Minibinder recognition of a phage tail assembly chaperone

The target is a phage tail tape measure protein chaperone from Bacillaceae, or possibly one domain of it.

Target sequence: MLKIELYNPELDKVETFTEGFVSARALRRVIEFGVKQETEVMNELEQLDELVALVASLFRSEKVNFDTIYDGIASDKIAEVLSGILQDVLGGEAKKKKSQMELAKVTE

The site is mostly helical. Nonpolar target residues, including Leu51, Ala79, Leu82, Leu86 and Leu90, lie among polar and acidic ones such as Glu44, Asp76, Ser83 and Asp88. The binder has 75 residues in four helices.

Starting binder: SRRELRRRIRIIEAFMESLDGIPRRLFRFFLRLHQRIQRRRGGSPEEREDSLYEFLQSMADRRPDEFEEFLEREQ

Computed backbone of the complex, before any changes:
């Protein structure tokens, strides 16, 4: 299941959108994006635009689109939010316990 | 402490670099993106280091079983 939270300035609130079915086409697109980042010469804006367009394509809701993603995610969180969505497409595991707790045990 | 934080950063970076193929490539891309955004925000070195840790922890949190296995191998 994919999830994105977007700030809606008209409502002054955060809206949550989910996608329960992740298609093989979606997986293919994420893989292609990952490969492309190593083999193509693109400027940072082009890379970010392509990433945002890819993420928009993962959700059926027309409220999740290129513009609402750019407008609805804080600039200091966009890398974290979009990376999480792509990791979920690749089959990231549901959390059983926080990695921070495990790391704290090792470093103590 | 700053020393403990830096150790945690190094451990998570090593974990993410140990991944294969597409997950590692995406990690490198998103790390670069995060760091460029943080440089433009102009925070102190400590603030950037805290932000880096939070970013890395968020990525490890999505792979909790893999991260736990990684930590056990490093023991």

All structures and binding effects described here are computed, and none has been measured. Each round is compared with the parent sequence, the leading design at that point, and mutations always refer to the binder.

Round 1. F30L replaces a ring in helix 2 that rests against target Leu51, Ala79, Leu82, Ser83 and Leu86. The mutation is predicted to weaken binding. Leucine keeps only Leu51 and Ser83, and binder Leu33 and Phe55 also lose touch with target Ala79. A short, branched side chain probably fits this largely nonpolar pocket less well.

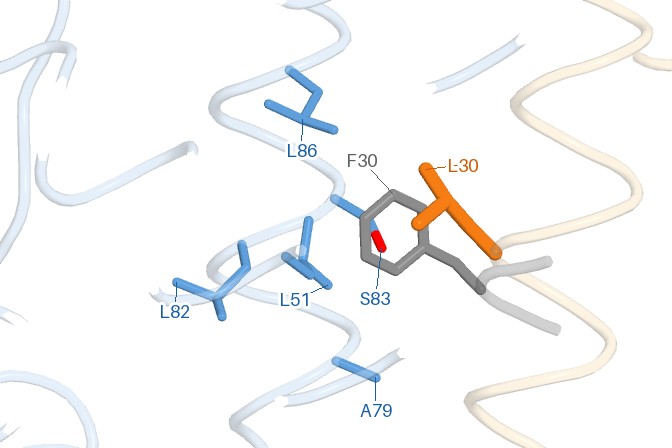
F30L beside target Leu51, Ala79, Leu82, Ser83 and Leu86, with the old side chain gray, the new one orange and target residues blue. These views use one predicted model apiece and draw its polar contacts as dashes; a bond that most other predictions lack is treated as absent in the text.

Round 2. F30Y adds a hydroxyl to the same ring, while R36K replaces an arginine that forms a salt bridge with target Glu44. This variant is expected to be a much weaker binder. It cannot be placed reliably on the target, so its contacts are unknown, and this round cannot divide the blame between the mutations.

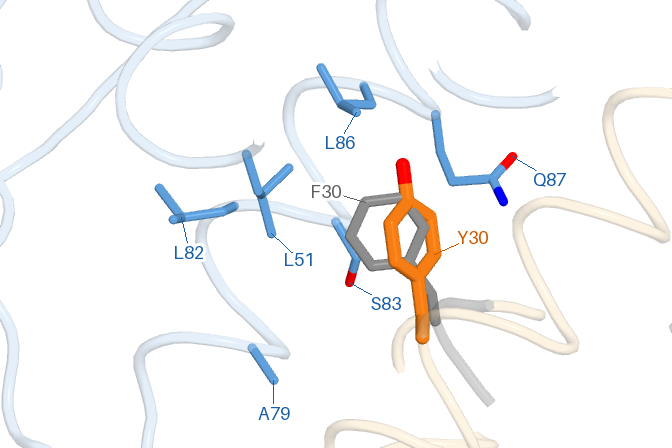
F30Y with target Leu51, Ala79, Leu82, Ser83, Leu86 and Gln87.

Round 3. H34S changes a histidine that grazes target Ala79, and D61P an aspartate at the fringe of target Lys95, Ser99 and Gln100. Together they are predicted to destabilize the complex, and the binding geometry becomes uncertain. Proline lacks a backbone amide hydrogen and may disturb helix 3, although the serine could also contribute.

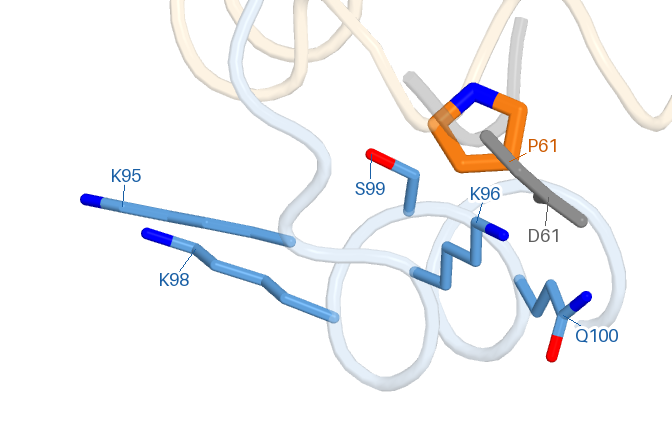
D61P near target Lys95, Ser99 and Gln100.

Round 4. M59Q alters a methionine lightly touching target Ser83 and Gln87, and P64E a proline lying against target Lys95. Predicted binding is essentially unchanged, so neither is kept. The glutamine hydrogen-bonds to both Ser83 and Gln87, but the glutamate only brushes Lys95, and binder Gln57 and Phe67 lose contact with target Gln100 and Ser99, respectively. Gains and losses may cancel.

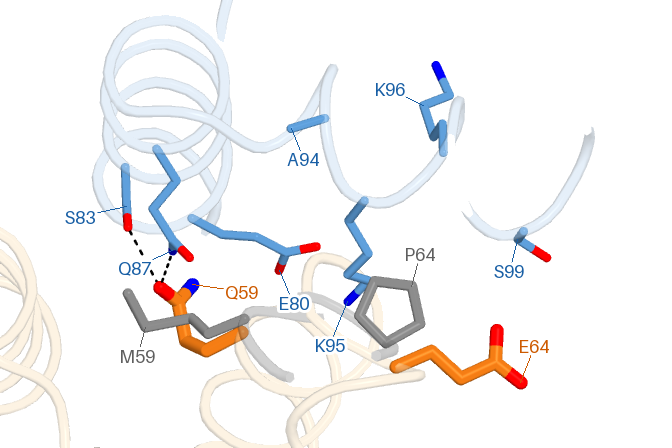
P64E and M59Q with target Ser83, Gln87 and Lys95.

Round 5. I37N puts an amide in place of an isoleucine that skims target Ser75, Asp76 and Ile78. A weaker binder is expected. Asparagine stays loosely near Ser75 and Ile78, and these small contact changes explain little. One possibility is that helix 2 suffers, since asparagine is a poor helix former.

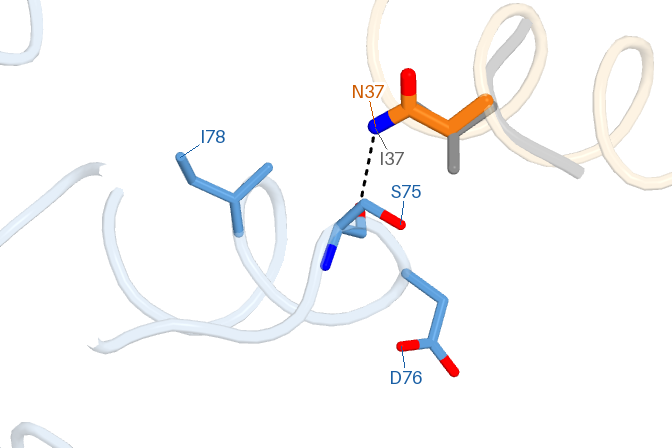
I37N beside target Ser75, Asp76 and Ile78.

Round 6. F30M substitutes a flexible chain for the ring in the pocket between target Leu51 and Leu86. The predicted stability of the complex stays about the same, and the parent sequence stands. Methionine gives up target Leu82 and Leu86 but holds Leu51, Ser83 and, unlike leucine, Ala79. Its longer reach and nonpolar character may let it stand in for the ring.

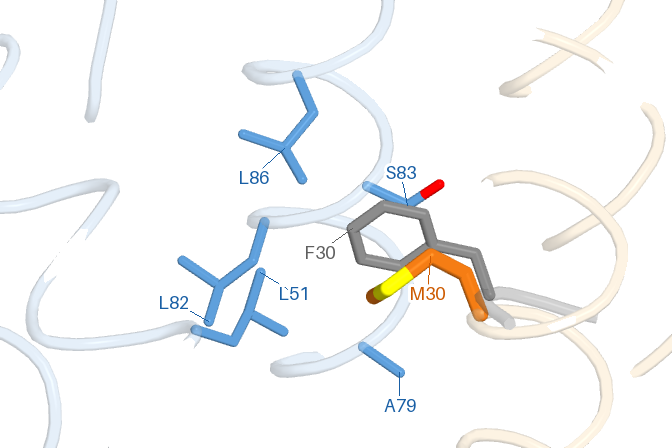
F30M among target Leu51, Ala79, Leu82, Ser83 and Leu86.

Round 7. R8V shortens a helix 1 arginine that lies on target Leu103 and Thr107, and M59V shortens the methionine near target Ser83 and Gln87. Little change in binding is predicted, and both are set aside. Binder Val8 has no lasting contact, Val59 only grazes target Ser83, and binder Ile11 leaves target Leu103. Helix 1 contacts with this end of the target thus seem to contribute little.

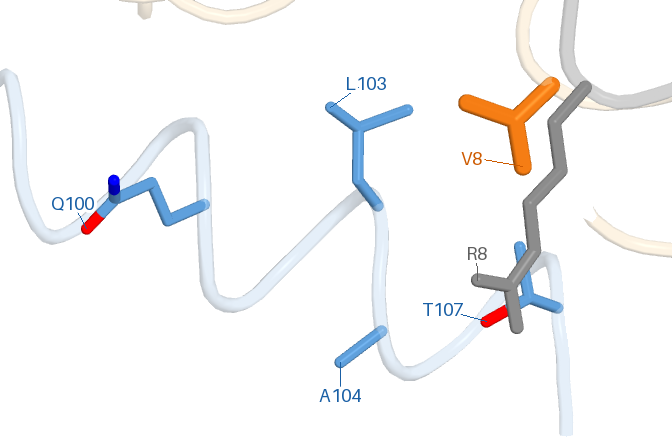
R8V with target Gln100, Leu103, Ala104 and Thr107.

Round 8. Q38E places a charge on a residue just touching target Asp76, while L71V trims a leucine that meets target Glu102 and Val106. The variant is expected to bind about as well as the parent sequence, which is retained. The glutamate remains marginal to Asp76, perhaps too loosely placed for much repulsion. The valine makes no persistent contact, again suggesting that the target's C-terminal stretch offers little.

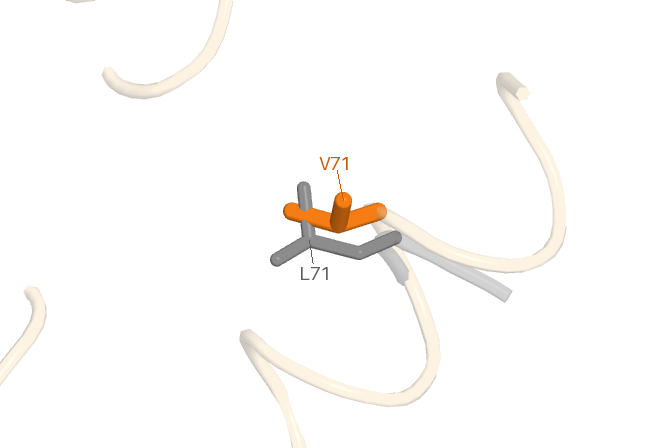
L71V, with the old binder laid onto the new pose and no target residue close enough to draw.

Round 9. F29L removes a ring that contacts target Phe33, Gln37 and Gln47. This is predicted to destabilize the complex. Leucine still meets Phe33 and Gln37 but falls short of Gln47, and binder Leu26 loses target Gly34. The broad aromatic face probably covers this surface better.

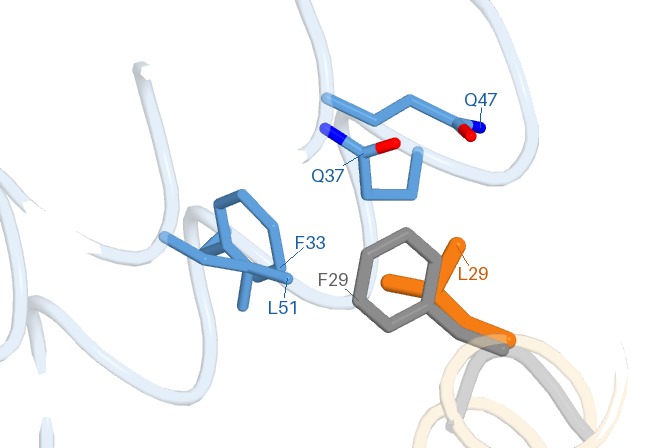
F29L with target Phe33, Gln37, Gln47 and Leu51.

Round 10. F30Y now appears alone, at the ring enclosed by target Leu51, Ala79, Leu82, Ser83 and Leu86. It is predicted to weaken binding, though less severely than when paired with R36K. No dependable bound structure emerges. A plausible cause is the hydroxyl, which adds length and is costly to bury without a hydrogen-bond partner.

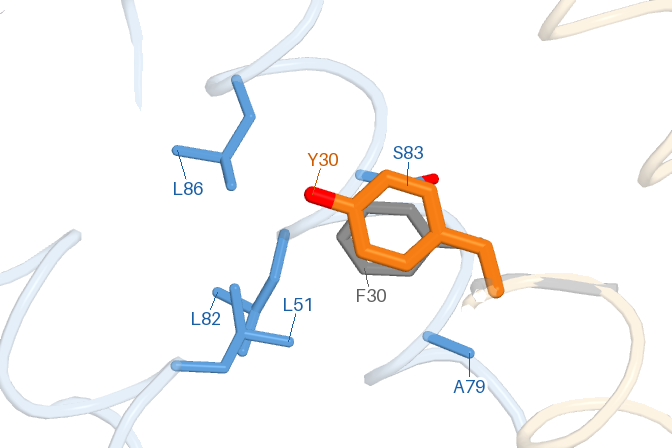
F30Y with target Leu51, Ala79, Leu82, Ser83 and Leu86.

Round 11. L26F enlarges a side chain seated against target Phe33, Gly34 and Leu86. The result is expected to be a weaker binder. The ring keeps those contacts and adds target Val30 and Leu90, but binder Arg40 loses its salt bridge to target Glu44. The extra bulk may shift helix 2, so that wider contact at one position costs fit elsewhere.

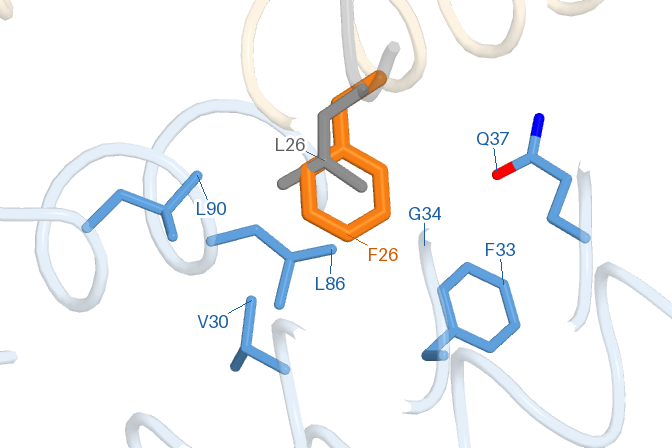
L26F among target Val30, Phe33, Gly34, Leu86 and Leu90.

Round 12. R62Y replaces a helix 3 arginine that lies along target Gly84 and Gln87, forms a salt bridge with Asp88 and shares a backbone hydrogen bond with Glu93. No appreciable change in binding is predicted, and the mutation is dropped. Tyrosine preserves the contacts with Gly84, Gln87 and Glu93 but not with Asp88, so the salt bridge appears dispensable.

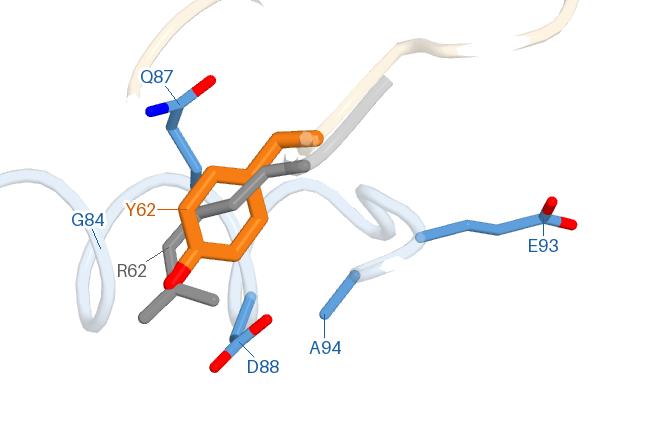
R62Y near target Gly84, Gln87, Asp88 and Glu93.

Round 13. R62H puts an imidazole in place of that same arginine, the partner of target Asp88. The mutation is predicted to strengthen binding and enters the parent sequence. Histidine stays against target Gly84 and Gln87 and hydrogen-bonds to Asp88, while the backbone bond to Glu93 disappears. A compact polar ring may satisfy Asp88, which tyrosine misses, with less flexibility to give up than arginine.

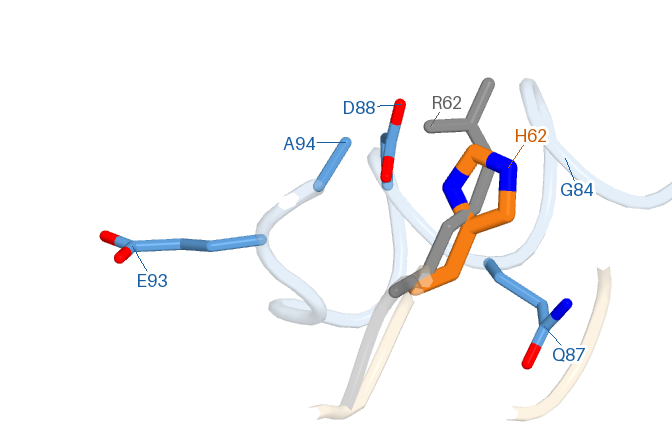
R62H near target Gly84, Gln87, Asp88 and Glu93.

Round 14. Q57M changes a glutamine touching target Gln100, and H62R reverses the histidine bonded to target Asp88. The pair leaves predicted binding roughly level and is not adopted. Methionine adds target Ser99, and arginine recovers its salt bridge and backbone bond, while binder Arg63 loses its hydrogen bond to target Gln87. The methionine may offset the loss of histidine, but it is not tested alone.

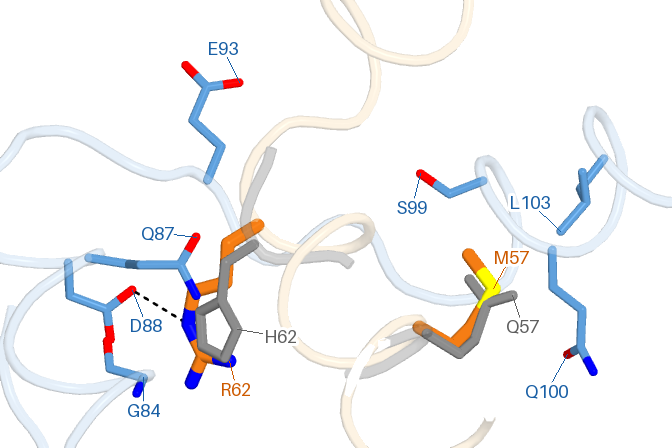
H62R and Q57M with target Gln87, Asp88, Glu93, Ser99 and Gln100.

Round 15. R25K alters an arginine resting on target Glu38, and F30R replaces the ring between target Leu51 and Leu86. The combination is predicted to destabilize the complex greatly, and no trustworthy arrangement is found. A charge in the nonpolar pocket is the likelier cause, given the result with tyrosine, though the lysine cannot be cleared.

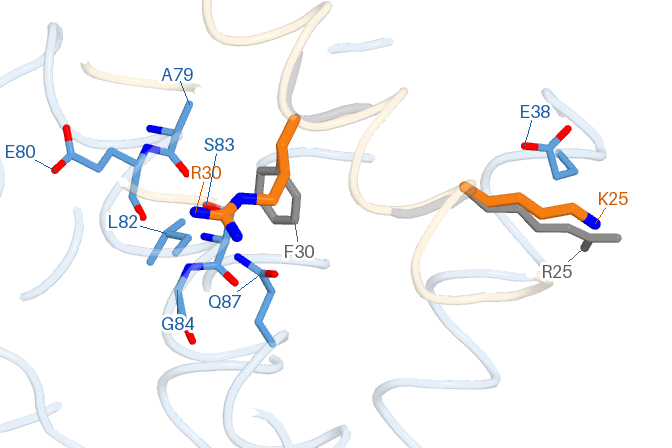
F30R and R25K, laid onto the earlier design's pose, with target Glu38, Ala79, Leu82 and Ser83.

Round 16. L26I reshapes the leucine against target Phe33, Gly34 and Leu86, while M59Q again replaces the methionine near target Ser83 and Gln87. This variant is expected to be a stronger binder, and both mutations carry forward. Isoleucine retains only Leu86, but glutamine nestles against Ser83, hydrogen-bonding to it and to the backbone of target Glu80. Binder Pro23 and His62 also gain hydrogen bonds, to target Gln87 and Gly84 respectively. This polar network may account for the gain, but neither mutation is isolated, and M59Q brings no predicted benefit alongside P64E in round 4.

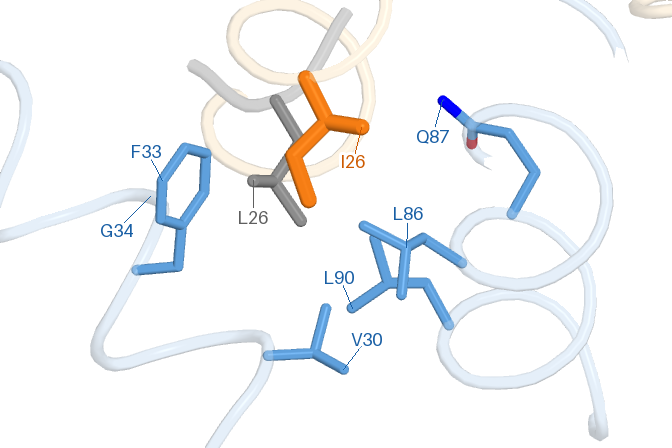
L26I with target Phe33, Gly34, Leu86 and Leu90.

Round 17. P64S replaces a proline at the start of helix 4 that, in the current parent sequence, has no sustained contact with the target. It is predicted to stabilize the complex and is kept. Serine only brushes target Ala94 and Lys95, too little to explain the result. It may instead let the binder's backbone settle more favorably.

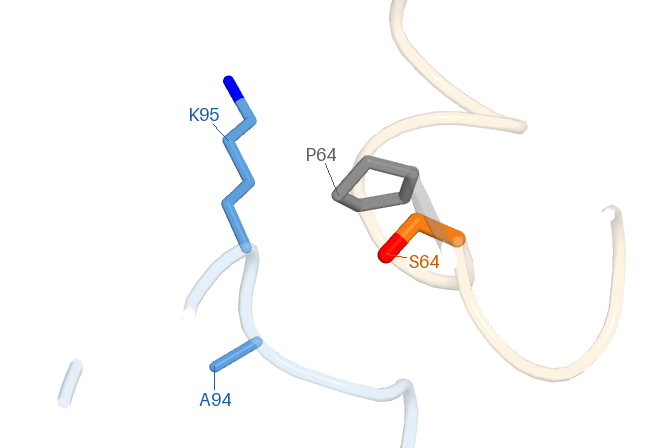
P64S beside target Ala94 and Lys95.

Round 18. Q59F exchanges the glutamine bonded to target Ser83 and the Glu80 backbone for an aromatic ring. Binding is predicted to weaken sharply. Phenylalanine loses both bonds and leans on target Gln87 instead, while binder Phe29 slips away from target Glu44 and Leu48. Since methionine and valine are tolerated here in earlier designs, the ring's bulk probably matters as well as the lost bonds.

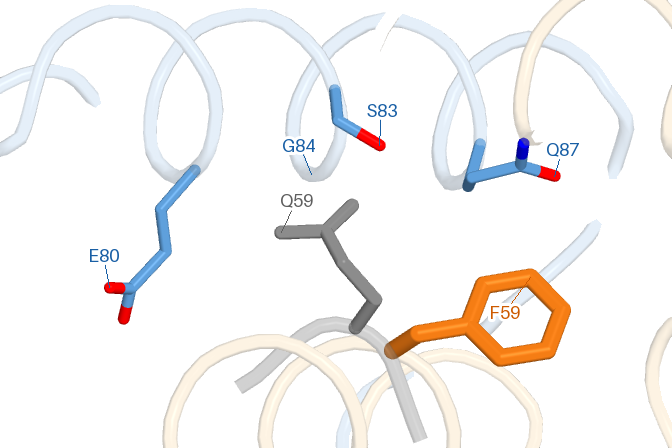
Q59F with target Glu80, Ser83, Gly84 and Gln87.

Round 19. I22M replaces a branched side chain set against target Ile31, Gly34 and Leu90. A less stable complex is predicted. Methionine touches the same residues, but binder Arg25 loses its hydrogen bond to the backbone of target Gly34, and binder Phe29 trades target Glu44 and Leu48 for Phe33. The stiffer isoleucine may hold helix 2 in a better position.

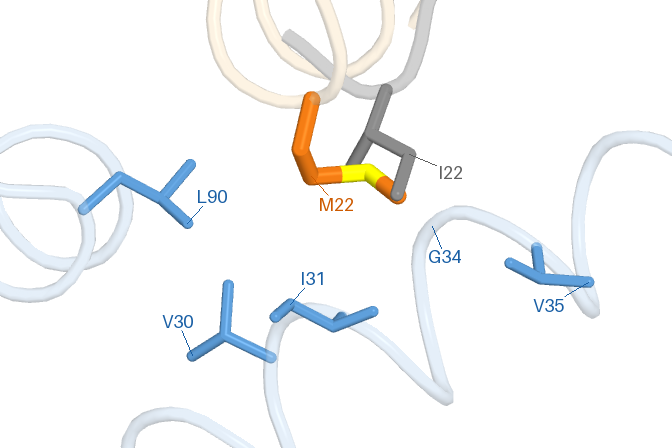
I22M with target Ile31, Gly34 and Leu90.

The best design overall comes from round 17. It carries L26I, M59Q, R62H and P64S and is expected to be a far stronger binder than the starting design, with a confidently modelled interface.

Final binder: SRRELRRRIRIIEAFMESLDGIPRRIFRFFLRLHQRIQRRRGGSPEEREDSLYEFLQSQADHRSDEFEEFLEREQ

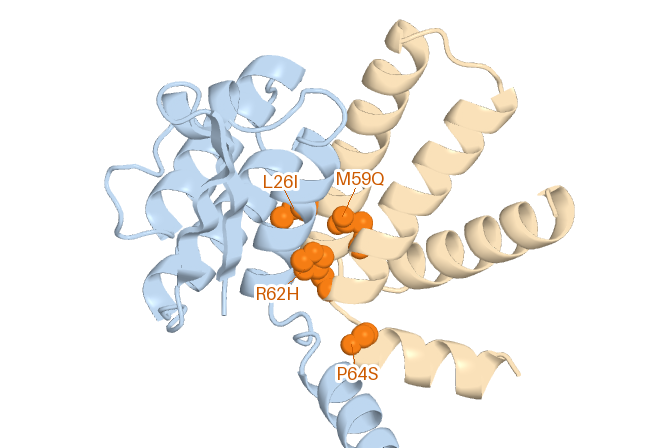
The final complex, with the target pale blue, the binder pale orange and side chains that differ from the start as orange spheres.

The predictions favor a nonpolar face on binder helix 2. Position 30 suits phenylalanine or methionine in the pocket around target Leu51 and Ala79, whereas leucine, tyrosine and probably arginine are best avoided. Position 29 prefers phenylalanine to leucine, position 22 isoleucine to methionine, and position 37 isoleucine to asparagine. Position 26 takes leucine or isoleucine against target Leu86, rather than phenylalanine. Around this face, binder Arg25, Arg36 and Arg41 pair with target Glu38, Glu44 and Asp76, although their individual worth is untested.

On helix 3, the predictions favor modestly sized hydrogen-bonding side chains: histidine at 62 for target Asp88, and glutamine at 59 for target Ser83 and the Glu80 backbone, at least alongside Ile26. Phenylalanine at 59 is strongly disfavored, proline at 61 is suspect, and serine is preferred to proline at 64. Binder contacts with the target's C-terminal stretch, from positions 8 and 71, appear expendable.